Recognition of a bacterial prolyl isomerase by a minibinder

The starting design is a 70-residue minibinder that rests two helices and their adjoining loops against a peptidyl-prolyl cis-trans isomerase from Gammaproteobacteria. All structures and mutational effects described here come from computation, not from experiment.

Target sequence: MYKSIITGLALLAFCTQAQAVEVDILTSQGTIRIDLNEEAAPKTVENFLRYVDEGFYDDTIFHRVIRGFMVQGGGFTEDLERKNTHKAVAYEGDNQLSNNRGTIAMARTQDPNSATSQFFINQVDNNFLNHGARGGAGYTVFGQVVSGMGIMDTISALPTGSVGPYQNVPNTPVIIKSVTRVN

Starting design: MTLEEQVIKLIKQLMMKGIDVDDEKIDSIAEKFLKKYFNEGDKKVDFDDDDSVFDALSEFIKELKEKGEI

Backbone model:
């Protein structure tokens, strides 16, 4: 009659194993470590980690770099070819997280439910990007840089120019070599 | 200087040239402008080029006035 007790203990062990989820973004300018906020943005983090686990971000670039604002990437190859993406992820920007310096958030079109693979890292506090700021949807924050903000500041200061229809493109490509889970 | 502060500076320059904008609306105009031109899509504004920003901002203010939003 003692076989039933073992099953109950296994379930309790799974409930206690919640762990911080971190990724390393290895760039041509150095490594940036991000702490992902699964509690605040569960669908967004799942979507991002799907691209990470597929190697989707390998050899993509930071293609849009605006000093005093943010650094955006994760959608284009070095030749500015847009990569094919999965279905868009639902908007989670009403999660009480602000677009403060060092946060990572999803890039999108005007439709709040249009984010796919592209993300940006806020170089400064960008409160006007928050949910409800100046009315309407914001941009979903789903994590925070825990090391490498000096590298982000260096990227933000790189010279940029226009390439066809794209503005603010770094003159020397900033390559995302890989994005990998930590541990 | 943040990008928002740079845009606010350019709005004030337009006002000195005679564009009629109420002082209490300057921050709102700057932030609406930046949200509009941040999204994925037709990206016509070069934020490293003050003349590009100035021209787009002047047109944006005209649009807001025509819609009665300012």
């Amino acid at each position: 009659m003692y076989k039933s007790i073992i099953t109950g203990l296994a379930l309790l062990a799974f409930c206690t194993q919640a762990q911080a989820v971190e990724v390393d973004i290895l760039t041509s300018q150095g490594t940036i470590r991000i702490d992902l906020n699964e509690e605040a943005a569960p669908k967004t983090v799942e979507n991002f980690l799907r691209y990470v686990d597929e190697g989707f971000y390998d050899d993509t670039i930071f293609h849009r770099v605006i000093r005093g604002f943010m650094v955006q990437g994760g959608g284009f190859t070095e030749d500015l070819e847009r990569k094919n993406t999965h279905k868009a992820v639902a908007y989670e920007g009403d999660n009480q997280l602000s677009n403060n310096r060092g946060t990572i958030a999803m890039a999108r079109t005007q439709d709040p439910n249009s984010a796919t693979s592209q993300f940006f890292i806020n170089q400064v506090d960008n409160n006007f990007l928050n949910h409800g700021a100046r009315g309407g949807a914001g941009y979903t924050v789903f994590g925070q840089v825990v090391s490498g903000m000096g590298i982000m500041d260096t990227i933000s200061a790189l010279p940029t120019g226009s390439v066809g229809p794209y503005q603010n493109v770094p003159n020397t490509p900033v390559i995302i070599k890989s994005v990998t889970r930590v541990n | 200087m943040t990008l928002e502060e740079q845009v606010i500076k350019l709005i004030k320059q337009l006002m000195m040239k005679g564009i009629d904008v109420d002082d209490e609306k300057i921050d709102s105009i700057a932030e609406k402008f930046l949200k509009k031109y941040f999204n994925e899509g037709d990206k016509k504004v070069d934020f490293d080029d003050d003349d590009s920003v100035f021209d787009a901002l002047s047109e944006f203010i005209k649009e807001l006035k025509e819609k009665g939003e300012i």

From the binder's second helix, Phe38 reaches into a hydrophobic pocket formed by target Phe69, Met70, Phe120, Leu129 and Tyr139. Binder Glu31, Leu34 and Lys35 gather around target Phe128, while Leu3, in the first helix, meets target Phe69. The loop after the second helix adds polar contacts and sets its Phe47 against target Ile66.

The first candidate, K35L in the second helix, is a better predicted binder. The lysine touches target Phe128 and hydrogen-bonds to the backbone of Ala137. Leucine gives up that bond but lies against target Phe128, Arg134 and Tyr139, and binder Ser28 gains a hydrogen bond to Arg134. A nonpolar side chain probably suits these largely aromatic surroundings. The mutation is carried forward.

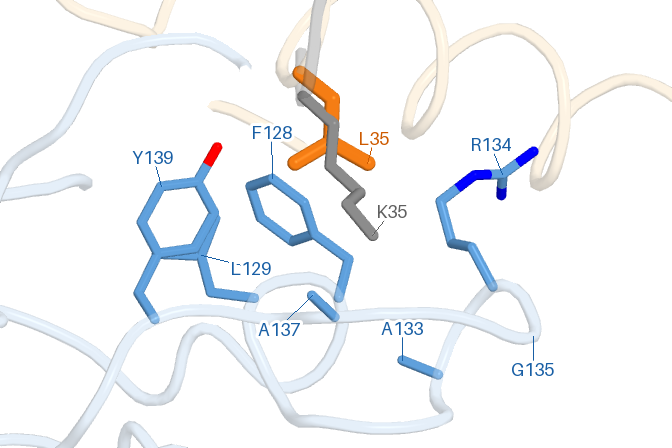
K35L, with the old side chain in gray, the new one in orange, and target residues including Phe128, Arg134 and Tyr139 in blue. In every panel, a dashed line is a polar contact in that particular model; a bond that most other predictions lack is treated as absent in the text.

At the same position, L35Y is predicted to bind worse than the best design so far. Tyrosine hydrogen-bonds to target Arg108 and the Ala137 backbone but leaves Phe128. Binder Ser28 and Glu31 also lose their polar links to target Arg134, and binder Glu40 its backbone bond to Arg108. The new bonds apparently do not repay these losses, and leucine stays.

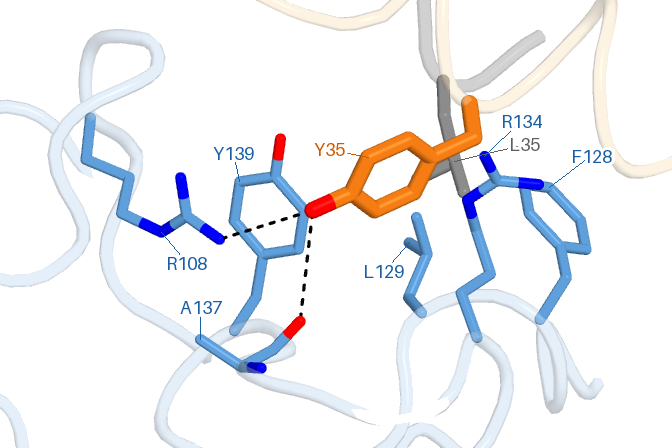
L35Y beside target Arg108, Phe128, Arg134 and Tyr139.

E31R, one helical turn away, is disfavored by the calculation. Both side chains touch target Phe128, but the glutamate's salt bridge with target Arg134 gives way to a close pair of positive charges, which likely repel.

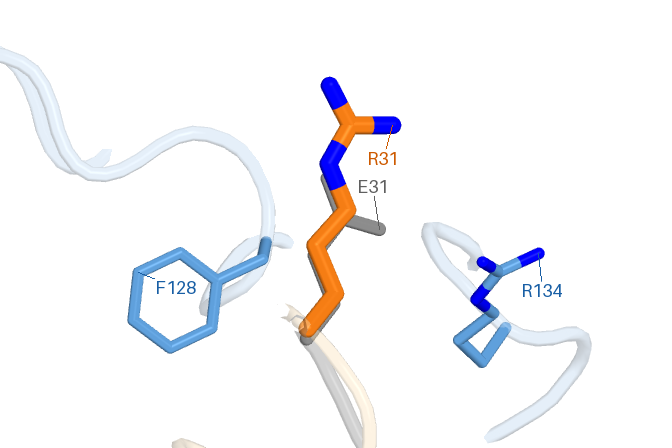
E31R with target Phe128 and Arg134.

Combining E31L and Y37R in the second helix gives a much poorer predicted binder, which sits in a different pose. Binder residue 31 leaves target Phe128 and Arg134 and only grazes Ser162 and Gln167. Binder residue 37 loses its backbone hydrogen bond to target Arg64 and finds no lasting partner. The effect cannot be assigned to either mutation alone.

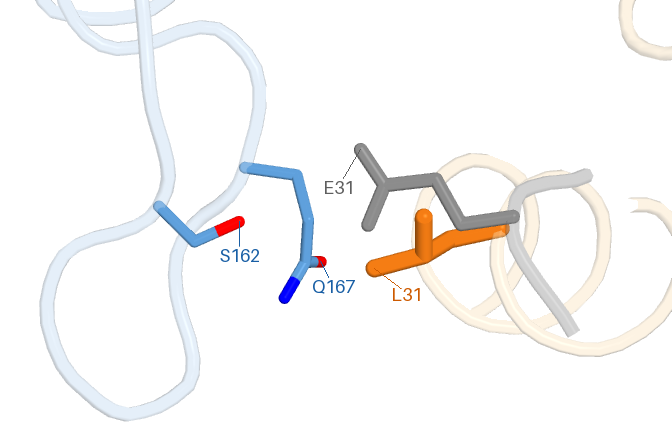
E31L near target Ser162 and Gln167, with the old binder laid onto the new pose.

The pair E31A and L35Q is expected to hurt. Alanine touches target Arg134 but cannot form the salt bridge, and glutamine exchanges leucine's nonpolar contacts for a hydrogen bond to the backbone of target Phe128. Binder Glu4 gains contact with Phe128, while binder Ser28 loses its bond to Arg134. Either mutation, or both, could be responsible.

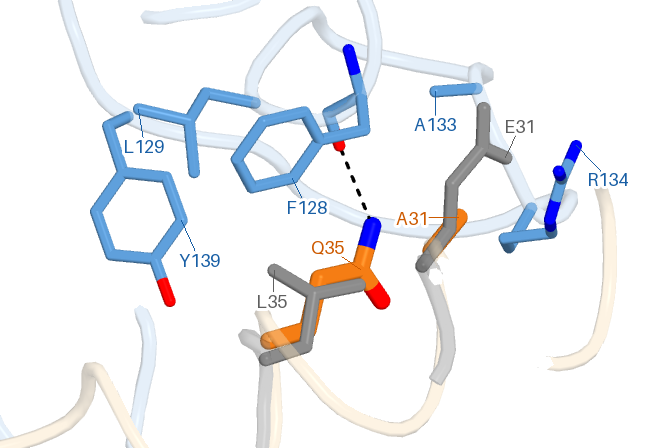
L35Q and E31A with target Phe128, Arg134 and Tyr139.

In the first helix, L3V is predicted to be tolerated, with essentially no change. Valine keeps the backbone hydrogen bond to target Gly68 and the contact with Phe69, though it does not reach Ile66 as leucine does. That contact seems dispensable, but with nothing gained the binder retains Leu3.

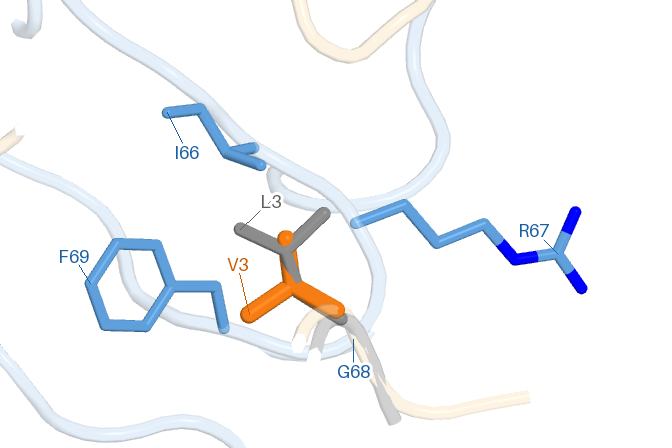
L3V with target Ile66, Gly68 and Phe69.

L3M is predicted to bind far worse. Like valine, methionine keeps target Gly68 and Phe69 and loses Ile66, so the contacts do not explain the difference. One possibility is that a flexible, unbranched chain fits less well than a compact, branched one.

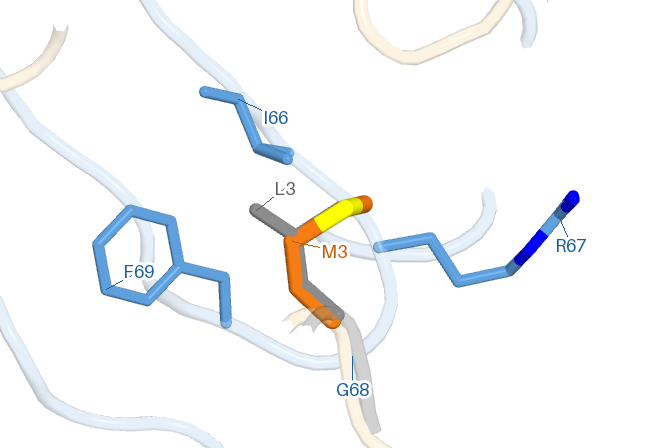
L3M beside target Ile66, Gly68 and Phe69.

The calculation disfavors T2I, just ahead of the first helix. Threonine and isoleucine both touch target Val124, so the added hydrophobic bulk finds no new partner. Binder Glu40 loses its backbone bond to target Arg108, though the contacts do not show how the two changes are connected.

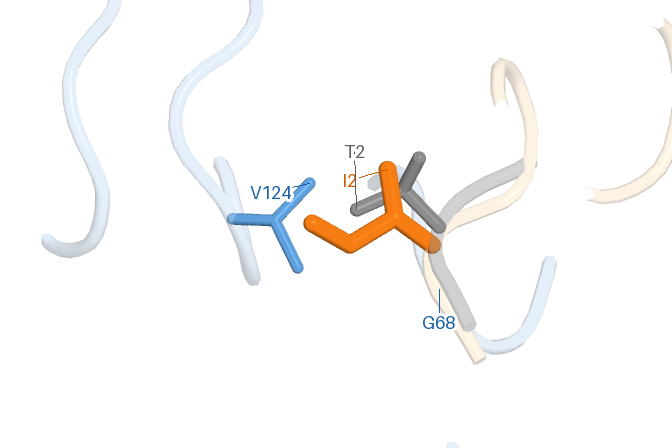
T2I with target Gly68 and Val124.

F47N, in the loop after the second helix, is predicted to be very damaging. Asparagine still hydrogen-bonds to target Asn168, as the phenylalanine backbone does, but no longer covers target Ile66. Binder Tyr37 picks up both of those residues, yet binder Ser28 and Glu31 lose their polar links to target Arg134, and binder Asn39 leaves target Thr109. The ring may help seat the interface well beyond its own neighbors.

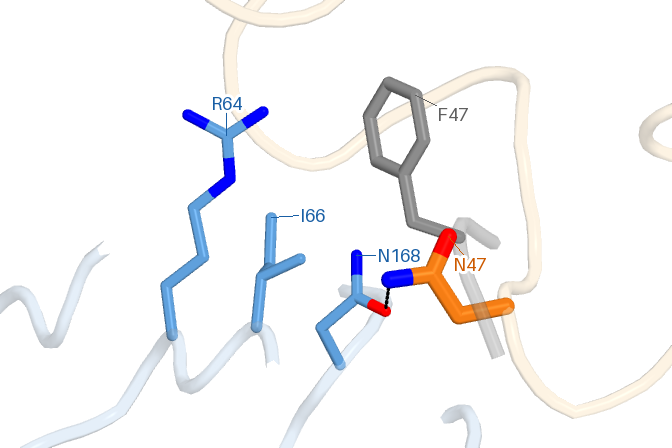
F47N with target Arg64, Ile66 and Asn168.

N39A, at the start of that loop, is expected to help. Alanine keeps asparagine's contacts with target Thr109 and Gln110 but gives up Tyr139, hydrogen bond included. Binder Leu35 also loses touch with Tyr139, while the backbone of binder Lys36 gains a hydrogen bond to Gln110. The smaller residue may let the main chain settle closer to the target. N39A joins K35L in the best design so far.

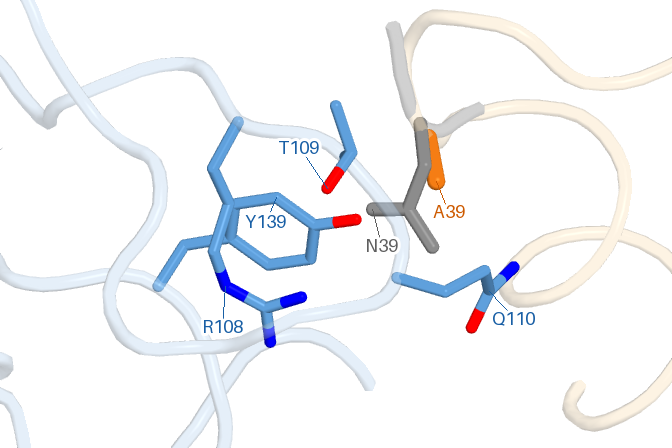
N39A with target Thr109, Gln110 and Tyr139.

F38K, at the end of the second helix, is a far poorer predicted binder, and the calculation cannot place it reliably on the target. Its contacts are therefore unknown. The likely cause is that a charged side chain replaces the ring filling the target's hydrophobic pocket, where burying a charge would be costly.

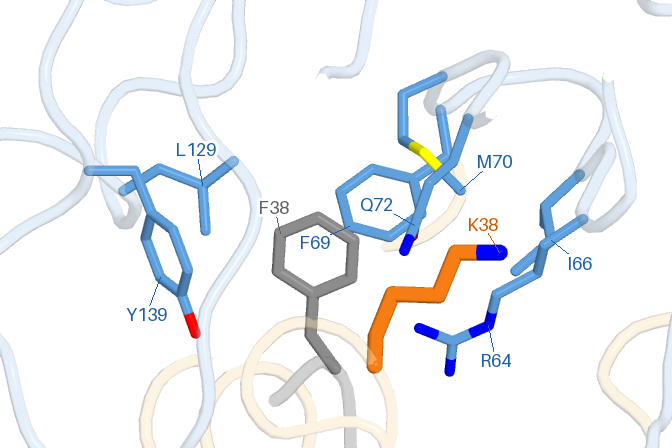
F38K laid onto the earlier design's pose, with target Phe69, Met70, Leu129 and Tyr139.

The loop mutation V45T is predicted to bind worse. Valine and the similarly shaped but more polar threonine both only brush target Gln167 and Asn168, so the contacts offer no explanation.

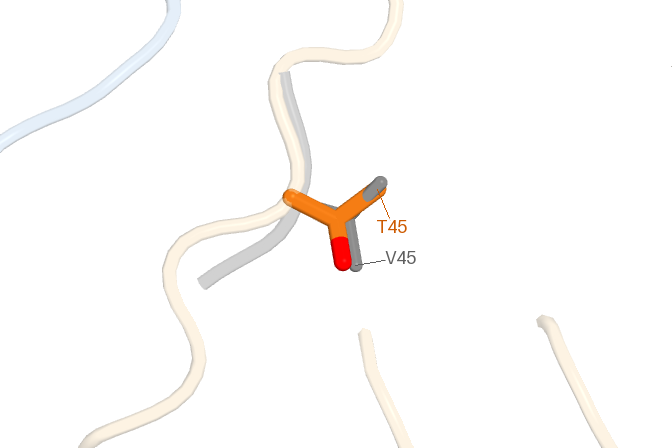
V45T, with no target residue close enough to be drawn.

L34Y, in the second helix, is strongly disfavored by the calculation. Leucine rests against target Phe128, whereas the tyrosine variant has no dependable modelled position. A larger ring with a polar tip may not fit the space beside Phe128.

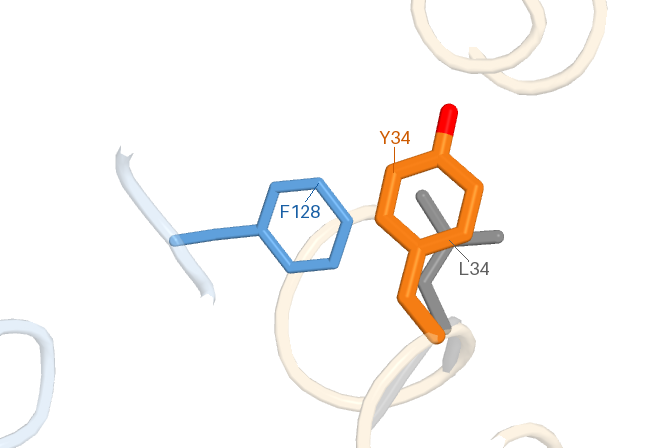
L34Y with target Phe128.

Back in the first helix, L3Y is expected to hurt greatly. The backbone bond to target Gly68 survives, but the side chain touches target Ile66 in place of Phe69. Taken with valine and methionine, this suggests that the position selects for a branched aliphatic shape and that hydrophobicity alone is insufficient.

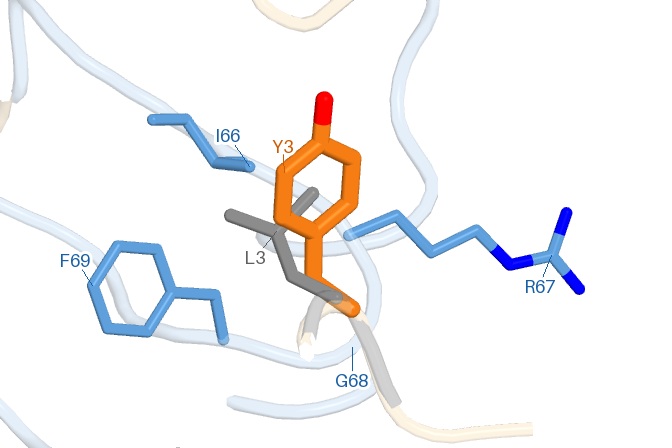
L3Y near target Ile66, Gly68 and Phe69.

F38V is predicted to bind much worse. Valine preserves the backbone hydrogen bond to target Arg64, but within the pocket it reaches only Phe69, and binder Ala39 comes away from target Thr109 and Gln110. Since valine is also nonpolar, the pocket appears to need the ring's size as well as its chemistry.

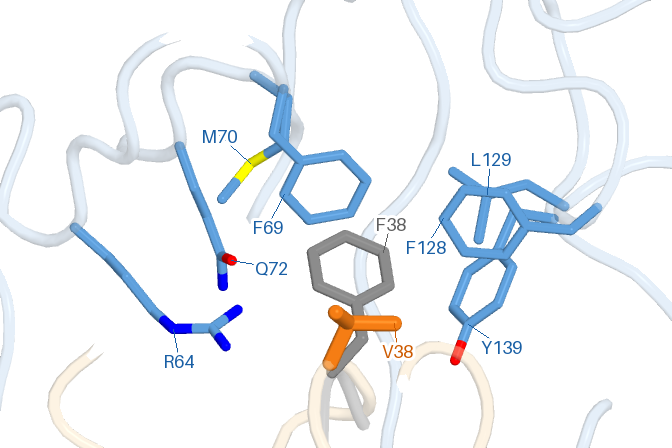
F38V with target Arg64, Phe69, Met70, Leu129 and Tyr139.

E4G, in the first helix, is predicted to be severely damaging. Glutamate only skims target Phe128 and glycine makes no persistent contact, a difference too small to explain the result. Glycine's backbone freedom may destabilize the start of the helix that carries binder Leu3.

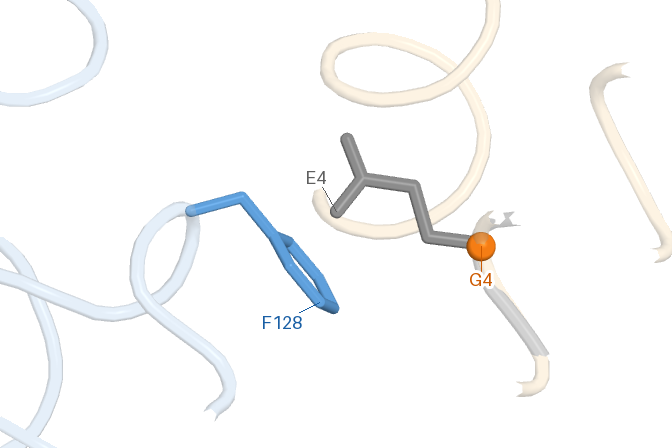
E4G with target Phe128.

Together, Q6R in the first helix and D48N in the loop after the second are predicted to be advantageous. Glutamine has no stable partner on the target, whereas arginine hydrogen-bonds to the backbone of target Arg67, despite their like charges. Aspartate bonds to target Thr160 and Asn168; asparagine keeps Thr160 and trades Asn168 for the backbones of target Val65 and Arg67. Both new side chains can donate hydrogen bonds, which plausibly suits this stretch of main chain, though neither can be credited separately. Both are carried forward.

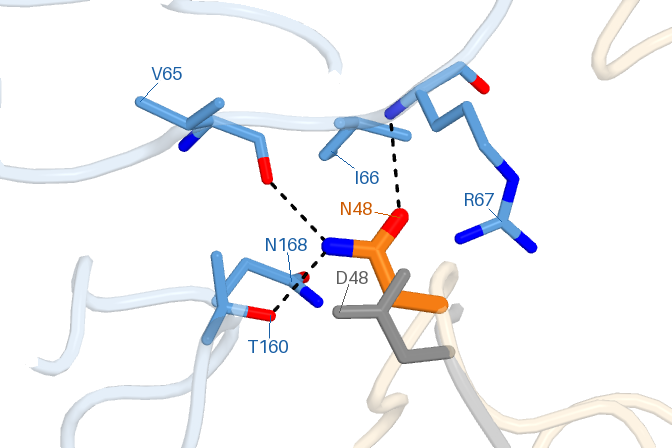
D48N with target Val65, Arg67, Thr160 and Asn168.

D23E, early in the second helix, is predicted to be neutral. The charge is conserved and neither side chain makes lasting contact with the target, so little change is unsurprising. Aspartate stays.

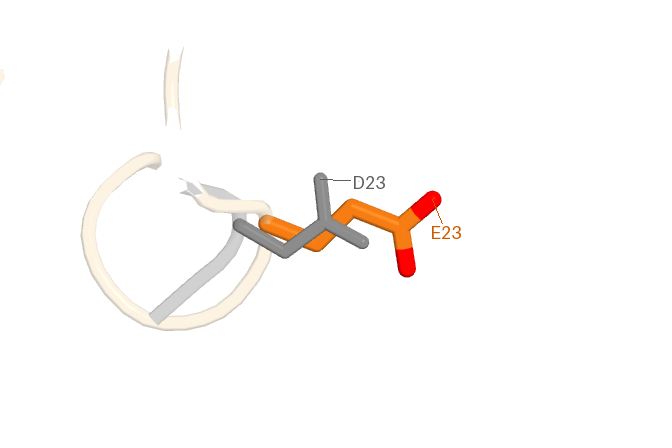
D23E, with no target residue near enough to be drawn.

The best design overall carries Q6R, K35L, N39A and D48N. It is a far better predicted binder than the start, and its interface is modelled with confidence.

Final design: MTLEERVIKLIKQLMMKGIDVDDEKIDSIAEKFLLKYFAEGDKKVDFNDDDSVFDALSEFIKELKEKGEI

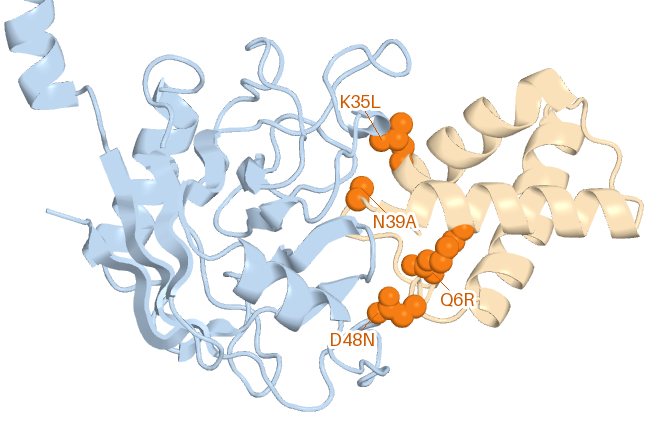
The final complex, with the target in pale blue, the binder in pale orange, and the side chains that differ from the start as orange spheres.

Against this target, the predictions favor a closely fitted nonpolar center. On the binder, that means phenylalanine at 38 to fill the pocket, leucines at 34 and 35 against target Phe128, phenylalanine at 47 over target Ile66, and leucine or valine at 3 beside target Phe69. Around this center they favor glutamate at 31 to pair with target Arg134, a small alanine at 39, and arginine at 6 together with asparagine at 48 to bond to the target's backbone. They disfavor charging or shrinking binder residue 38, making 47 small and polar, placing tyrosine at 3, 34 or 35, and putting a positive charge at 31. They also favor keeping binder Thr2, Glu4 and Val45 and avoiding methionine at 3, since even mutations that change few direct contacts can weaken predicted binding.